Designing a nanobody against a bacterial carboxymuconolactone decarboxylase-like protein

The target is a bacterial protein containing a carboxymuconolactone decarboxylase-like domain, possibly shown here only in part: MSNLLTDNEATGKAKEVFDELKEKMGMVPNFFRAQAAVDQEWTAINLSRWKHIMHNERKLDRKTKELIALTVSLVNNCEYCCMAHEDAAKMAGASEDELNELRQVVELFQSFNAIADSLNVPCEI

The starting nanobody (VHH) is: QLQLVESGGGLVQAGGSMRLSCAASRNPRFAVYGWHRQAPGKQRELVAKIYLDSTDYADSVKGRFTISRDNTKNTVYLQMNSLKVEDTAVYYCAASALFGYFDYWGQGTQVTVSS

In silico complex, binder last:
């Protein structure tokens, strides 16, 4: 990954974001450092999106949200996000057996998607 | 979900030492573990944190407190030396993940430093 904005380089909105992350998360993840190096407004917007969607209590519980995020990460083969969401899912209550089952579901439907596509299976009308 | 259980608090004389333990029910690989404290009438403050091999401390405890972890026991420790009356507080163990805030807290353990 490219440039990671350091604490000493952070000013304006990047510093506000880093200060919140240090207080509430205990560190500044490289994900936010990379965004802040590109555009400090962008990193502030994305922290707000994460809070609204993942952190706030809404209809889906945190375990369910983290398993969905892990699924997307596995399908896209994003190592950073797989590592992050596996840990977050465990902390939210996912067992190792549940994570292994999720991996099987992901593999099954990646395979079935390939079958449906390669055979041009028509949608049922 | 992650359960955190603190132990080791109690009454200690100023200048003494005490070690707090935090047993975690799960072993996330990249969690941040923090010791926070809250004195009466004050806001909760992070006093020590550990992420992998990296540690950091609040200025008020630097040089006196040491955070460490034992991955085989899934336990985080706070060694508190040269205790002062100002260190009197409820001490909480907390954890966060990447893409997570400190959302998992222990119930706290009272540390009382008497003169």
């Amino acid at each position: 990954m490219s440039n990671l904005l350091t604490d000493n380089e952070a000013t304006g909105k990047a510093k506000e974001v880093f200060d919140e992350l240090k207080e509430k998360m205990g560190m500044v993840p490289n994900f936010f450092r990379a965004q802040a190096a590109v555009d400090q407004e962008w990193t502030a917007i994305n922290l707000s999106r994460w809070k609204h969607i993942m952190h706030n209590e809404r209809k889906l519980d945190r375990k369910t949200k983290e398993l969905i995020a892990l699924t997307v990460s596995l399908v896209n083969n994003c190592e950073y996000c797989c590592m992050a969401h596996e840990d977050a899912a465990k902390m939210a209550g996912a067992s190792e057996d549940e994570l292994n089952e999720l991996r099987q579901v992901v593999e099954l439907f990646q395979s079935f998607n390939a079958i449906a596509d390669s055979l041009n299976v028509p949608c049922e009308i | 979900q992650l359960q955190l259980v603190e132990s080791g608090g109690g009454l200690v004389q100023a200048g003494g030492s005490m070690r707090l333990s935090c047993a975690a029910s799960r072993n996330p690989r990249f969690a941040v573990y923090g010791w926070h404290r809250q004195a009466p009438g004050k806001q909760r403050e992070l006093v020590a944190k550990i992420y992998l091999d990296s540690t950091d401390y609040a200025d008020s405890v630097k040089g006196r407190f040491t955070i460490s972890r034992d991955n085989t026991k899934n336990t985080v420790y706070l060694q508190m030396n040269s205790l002062k009356v100002e260190d009197t507080a409820v001490y909480y163990c907390a954890a966060s993940a990447l893409f997570g805030y400190f959302d998992y807290w222990g119930q706290g353990t009272q540390v009382t430093v008497s003169s």

The site is mostly helical. It includes target E20 to K24 and the following loop with M25 and M27, a stretch carrying W50, K51, H55 and R62, and the region from Y80 to E96. The binder starts with CDR3 spanning these parts and CDR1 mainly alongside target M83 to A94. Numbering is sequential along each chain and follows no antibody scheme. All structures and binding effects here are computed rather than measured. Each trial is compared with the baseline, meaning the best design so far.

Trial 1. The Y104V swap is predicted to compromise affinity severely. Binder Y104, at the end of CDR3, rests against target M91, and a short, branched valine probably cannot cover that methionine as a ring does. The variant cannot be placed reliably, so its contacts are unknown.

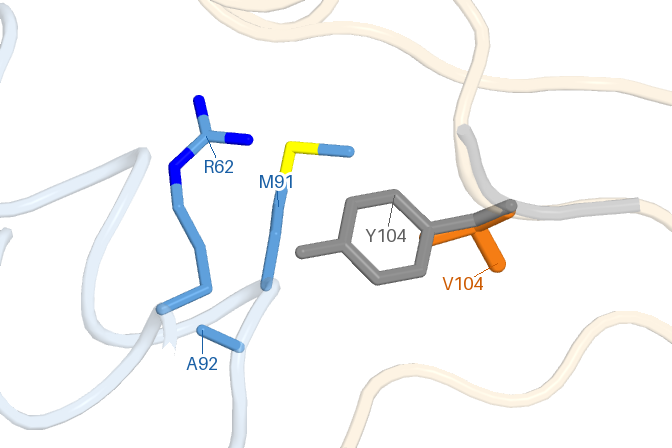
Binder Y104V near target R62, M91 and A92, with the old side chain gray, the new one orange and target residues blue. Throughout, dashed lines are the polar contacts of just the one model drawn; the description keeps to bonds found in a majority of the models.

Trial 2. With Y101F, the binder is expected to bind about as before. This CDR3 ring lies against target K24, M25, W50, K51 and H55. Removing its hydroxyl costs a hydrogen bond to target E20, but phenylalanine keeps the packing and adds target L47, suggesting that the ring matters more. The swap is not kept.

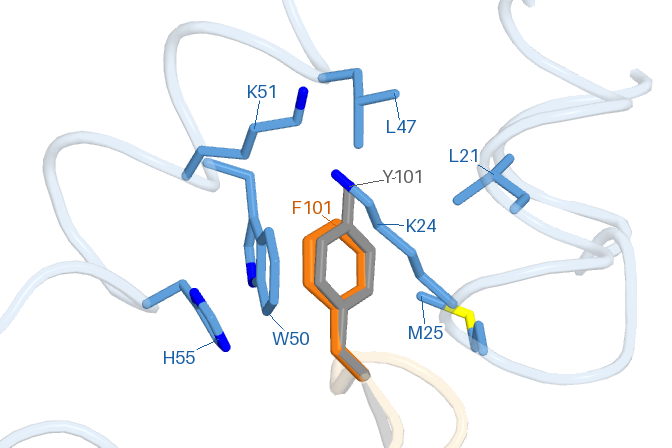
Binder Y101F among target L21, K24, M25, L47, W50, K51 and H55.

Trial 3. As for F102W, predicted binding is essentially unaffected. Both residues cover target K24, M25 and G26 and pair with K24 through a backbone hydrogen bond. Tryptophan's ring NH offers a further bond to the backbone of target E23, but this brings no clear gain and the baseline stands.

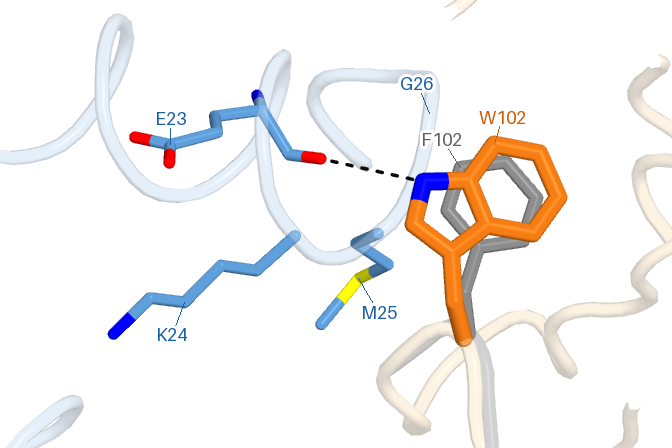
Binder F102W beside target E23, K24, M25 and G26.

Trial 4. The D103R swap sharply lowers modelled affinity. Binder D103 in CDR3 forms a salt bridge with target R62 and a hydrogen bond with target H55. No dependable structure emerges for the variant, but arginine would plausibly replace that attraction with repulsion between positive charges.

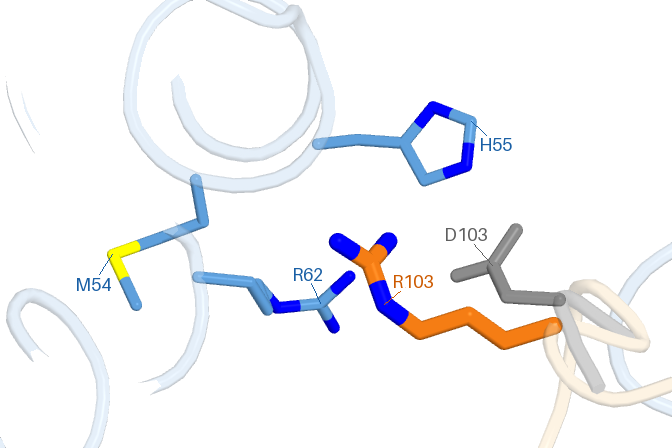
Binder D103R, laid onto the earlier design's pose, with target M54, H55 and R62.

Trial 5. Carrying L98H/G100L/Y101L, the binder is predicted to bind far less readily. In the baseline CDR3, L98 touches target M27, P29 and A84, G100 only grazes the surface, and Y101 fills the patch around target W50. The swaps add polarity, add bulk and remove a ring, respectively. The resulting pose is uncertain, and no single swap can be blamed.

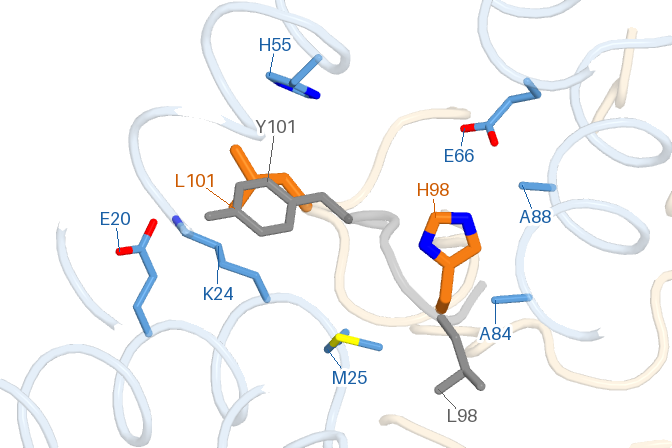
Binder Y101L and L98H with target E20, K24, M25, H55, E66, A84 and A88.

Trial 6. In the case of R29K/L98G/Y101R, computed binding suffers badly. Binder R29 in CDR1 bonds to target D87 through its backbone, which lysine could also do. Likelier causes are the loss of binder L98's nonpolar side chain and a new positive charge near target K24 and K51, though the variant has no trustworthy pose to check.

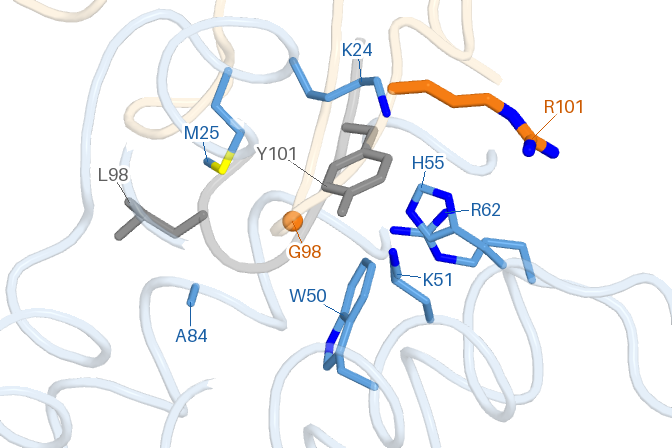
Binder Y101R and L98G with target K24, M25, W50, K51, H55, R62 and A84.

Trial 7. The F102Y swap reduces predicted affinity. Tyrosine keeps the backbone bond to target K24 and the packing along K24 to G26, while binder Y104 gains a hydrogen bond to the backbone of target A92. These contacts do not explain the decline.

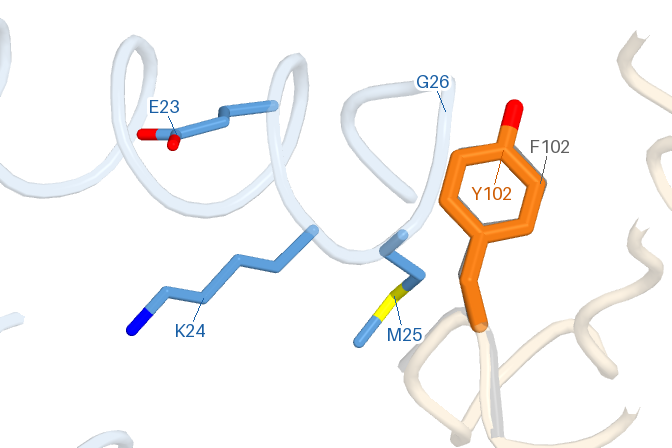
Binder F102Y beside target E23, K24, M25 and G26.

Trial 8. With P28G/A95V/Y104H, the binder is expected to bind much less readily. All three positions border target M91: binder P28 and Y104 lean on it, while A95 just brushes it. P28 also touches target D87. A looser CDR1 and a disturbed nonpolar rim around the methionine could be responsible, but the swaps are not separated and the variant's placement is unclear.

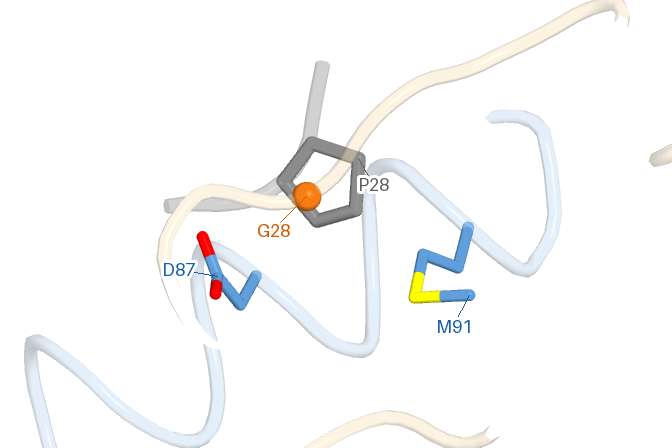
Binder P28G next to target D87 and M91.

Trial 9. As for Y101H, modelled binding suffers heavily. Histidine still meets target K24, W50, K51 and H55, but loses the E20 bond and the M25 contact, and binder F99 comes away from target H85. Since phenylalanine manages without that bond, the smaller, more polar ring is the likelier problem.

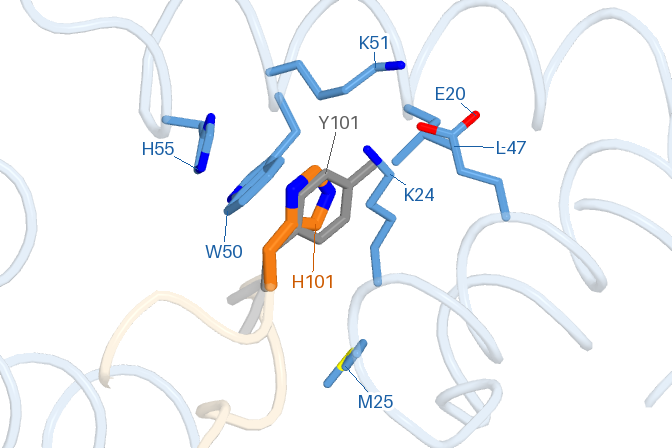
Binder Y101H among target E20, K24, M25, L47, W50, K51 and H55.

Trial 10. The L98W/F99Y/Y101H combination greatly compromises predicted affinity. Binder F99 normally sits among target F31, F32, Y80, A84 and H85, a largely nonpolar pocket that may not welcome a hydroxyl or a bulkier neighbour at binder position 98. However, the complex cannot be modelled with confidence, and Y101H alone already causes a large drop.

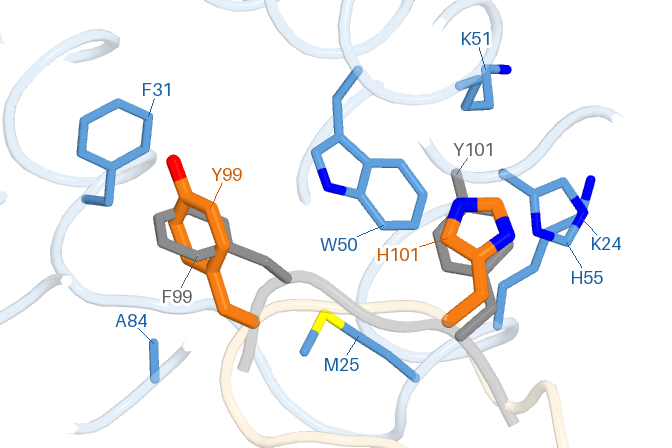
Binder F99Y and Y101H with target K24, M25, F31, W50, K51, H55 and A84.

Trial 11. Given G100W, the binder is predicted to bind much as before. Where glycine hardly makes contact, tryptophan reaches target R62, A88, M91 and A92. Meanwhile binder A31, A97 and F99 lose touch with target M91, A88 and Y80, respectively. The gains and losses seem to cancel, and glycine stays.

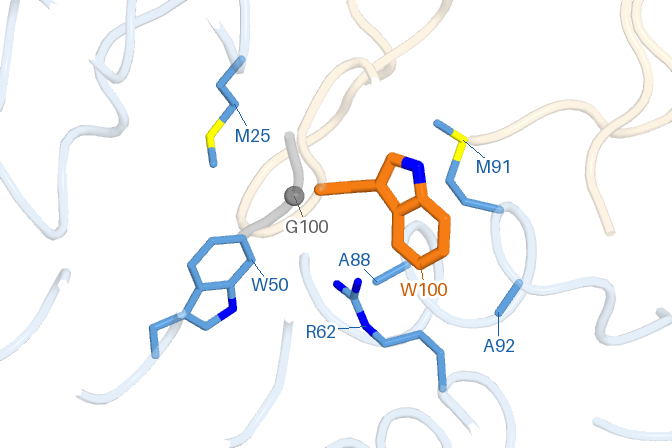
Binder G100W with target M25, W50, R62, A88, M91 and A92.

Trial 12. For F30Y, computed binding is about the same. This CDR1 residue keeps its packing against target M83 and its backbone bond to target D87, which it now also leans on. The hydroxyl finds no bonding partner on the target, and the starting design remains the baseline.

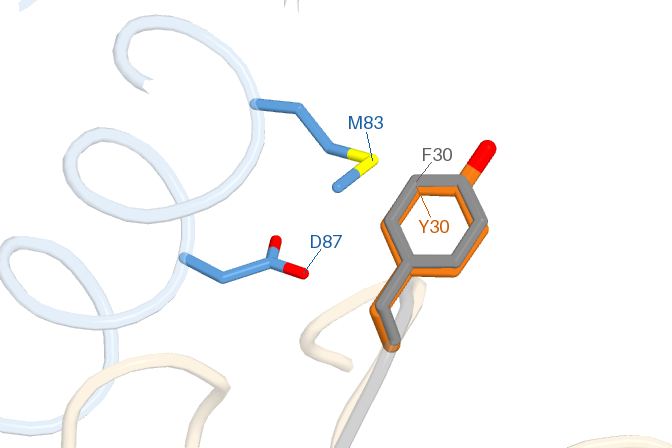
Binder F30Y next to target M83 and D87.

Trial 13. The Y101E swap cuts predicted affinity steeply. Glutamate puts a negative charge near target E20, where tyrosine offered a hydrogen bond, and gives up packing against target M25 and K51. Binder F99 again loses target H85. Repulsion and the missing ring probably both contribute.

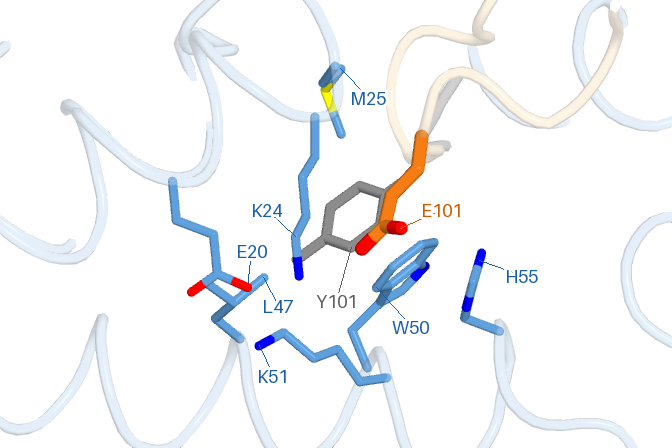
Binder Y101E among target E20, K24, M25, L47, W50, K51 and H55.

Trial 14. With S96A/Y101F/F102W, the binder is expected to bind more readily, and this becomes the baseline. Binder A96 in CDR3 still touches target M25 but lacks serine's bond to its backbone. Binder F101 keeps target K24, W50, K51 and H55 while losing E20 and M25, and W102 adds the bond to target E23's backbone. Binder V32 and F99 also lose target G26 and F32, respectively. Alanine may suit the neighbouring methionine, and the two aromatic swaps are neutral individually. Still, S96A is not tested alone, so the credit belongs to the combination.

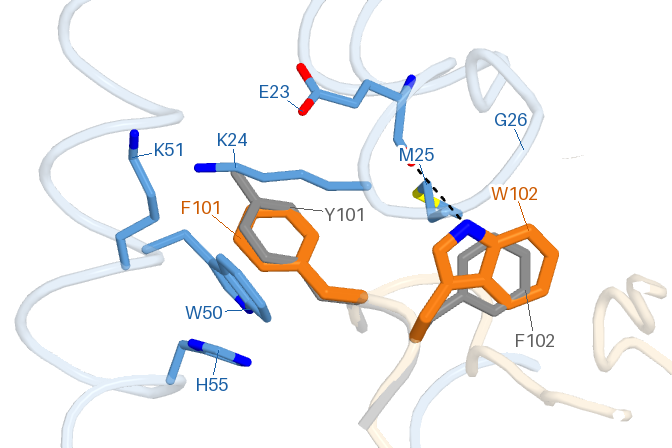
Binder Y101F and F102W with target E23, K24, M25, G26, W50, K51 and H55.

Trial 15. In the case of G100I/D103T/Y104M, predicted binding suffers greatly. The binder gives up the charge that pairs with target R62, along with the tyrosine that covers target M91 and, in this baseline, bonds to A92's backbone. Either loss could matter, as could a branched side chain replacing glycine, but there is no reliable pose to inspect.

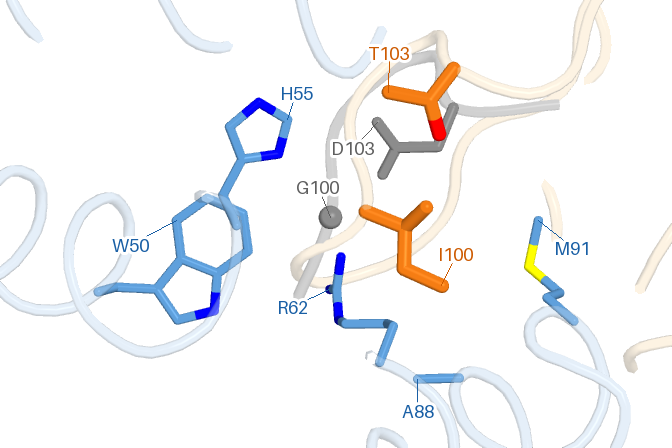
Binder G100I and D103T with target W50, H55, R62, A88 and M91.

Trial 16. The V32R swap strongly compromises modelled affinity. This CDR1 position still touches target M27 and gains a bond to the backbone of M25, while binder F99 and F101 regain target F32 and M25. However, binder Y51, A96 and A97 lose target M27, M25 and M91, respectively. A long, charged side chain seems to unsettle the packing around these methionines.

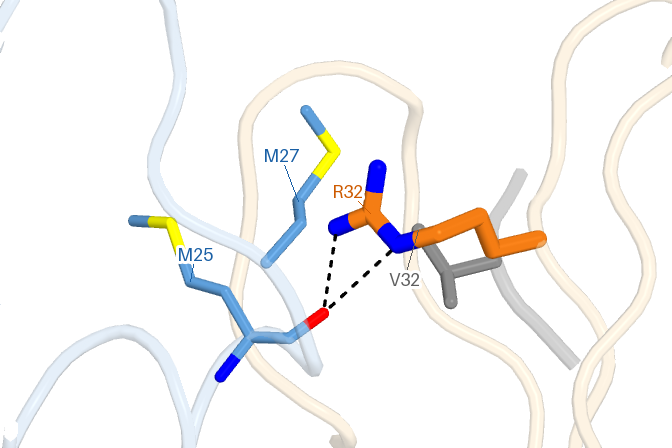
Binder V32R beside target M25 and M27.

Trial 17. Carrying L98F, the binder is predicted to bind less readily. Phenylalanine meets target M27, P29, Y80 and A84, just as leucine does in this baseline. Next door, binder F99 trades target Y80 and A84 for P29 and F32 and loses its backbone bond to target R62. The added bulk probably nudges F99 out of its preferred seat.

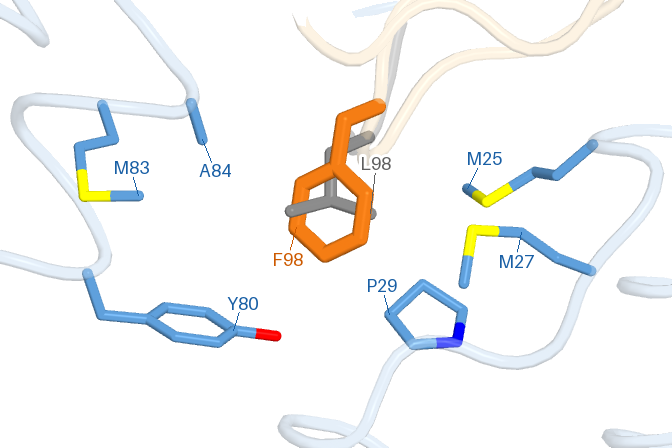
Binder L98F with target M25, M27, P29, Y80, M83 and A84.

Trial 18. As for R29N, computed binding suffers. The backbone bond to target D87 survives and binder F99 picks up target F32, so the contacts offer no clear cause. Arginine's charge may help at a distance near the acidic D87, and arginine stays.

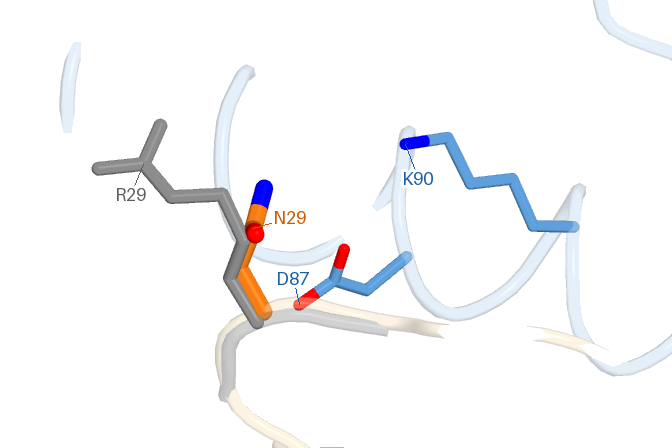
Binder R29N near target D87 and K90.

Trial 19. The P28L swap boosts predicted affinity and is carried forward. Leucine keeps proline's contacts with target D87 and M91 and also reaches K90. Nearby, the backbone of binder N27 bonds to target K90, and binder R26 gains packing against K90 and a salt bridge with target E96. In exchange, R26 loses its bond to target K90's backbone and its contact with G93, and binder A31 leaves target M91. Leucine's reach and its freer backbone may both help CDR1 settle.

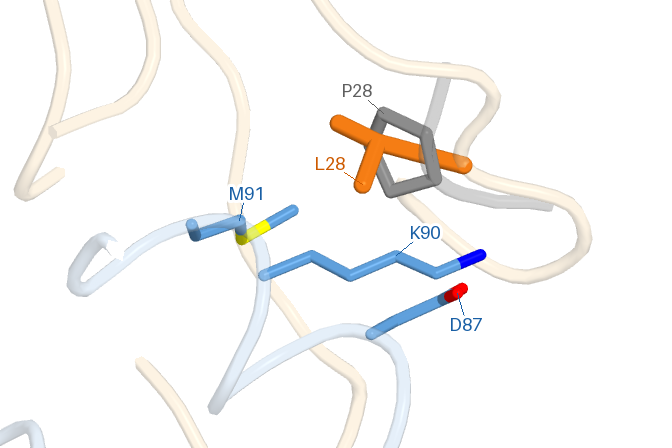
Binder P28L next to target D87, K90 and M91.

The best design overall carries P28L/S96A/Y101F/F102W, has a confidently modelled interface and is predicted to bind far better than the start: QLQLVESGGGLVQAGGSMRLSCAASRNLRFAVYGWHRQAPGKQRELVAKIYLDSTDYADSVKGRFTISRDNTKNTVYLQMNSLKVEDTAVYYCAAAALFGFWDYWGQGTQVTVSS

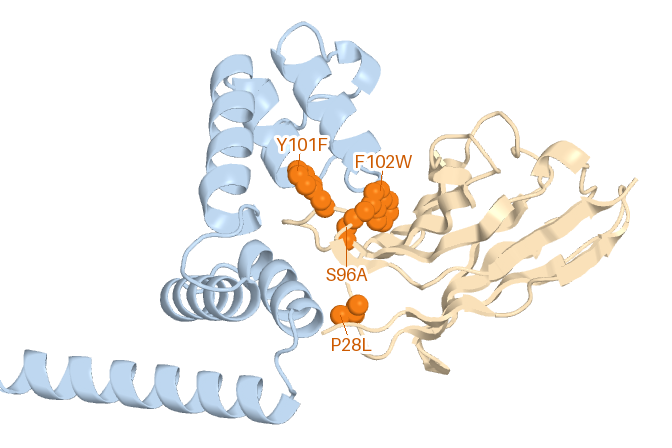
The whole final complex, with the target pale blue, the binder pale orange and side chains that differ from the start as orange spheres.

For this target, the predictions favor a largely hydrophobic CDR3 with an acidic anchor, binder D103, facing target H55 and R62. Binder position 101 suits phenylalanine or tyrosine against target K24, W50, K51 and H55. Position 102 suits phenylalanine or tryptophan along target K24 to G26, and position 104 favors tyrosine over target M91. Binder F99 occupies the pocket by target F31, Y80 and H85, with leucine preferred to phenylalanine beside it at 98. Alanine at 96 is favored in combination with F101 and W102. In CDR1, the preferred residues are leucine at 28 against target K90 and M91, arginine at 29 and a compact valine at 32.

The predictions argue against histidine or glutamate at binder position 101, arginine at 32 or 103, valine at 104 and, less strongly, tyrosine at 102 or asparagine at 29. Extra contacts alone are a poor guide, as the neutral G100W and F30Y swaps show, so check what each swap costs its neighbours as well as what it adds.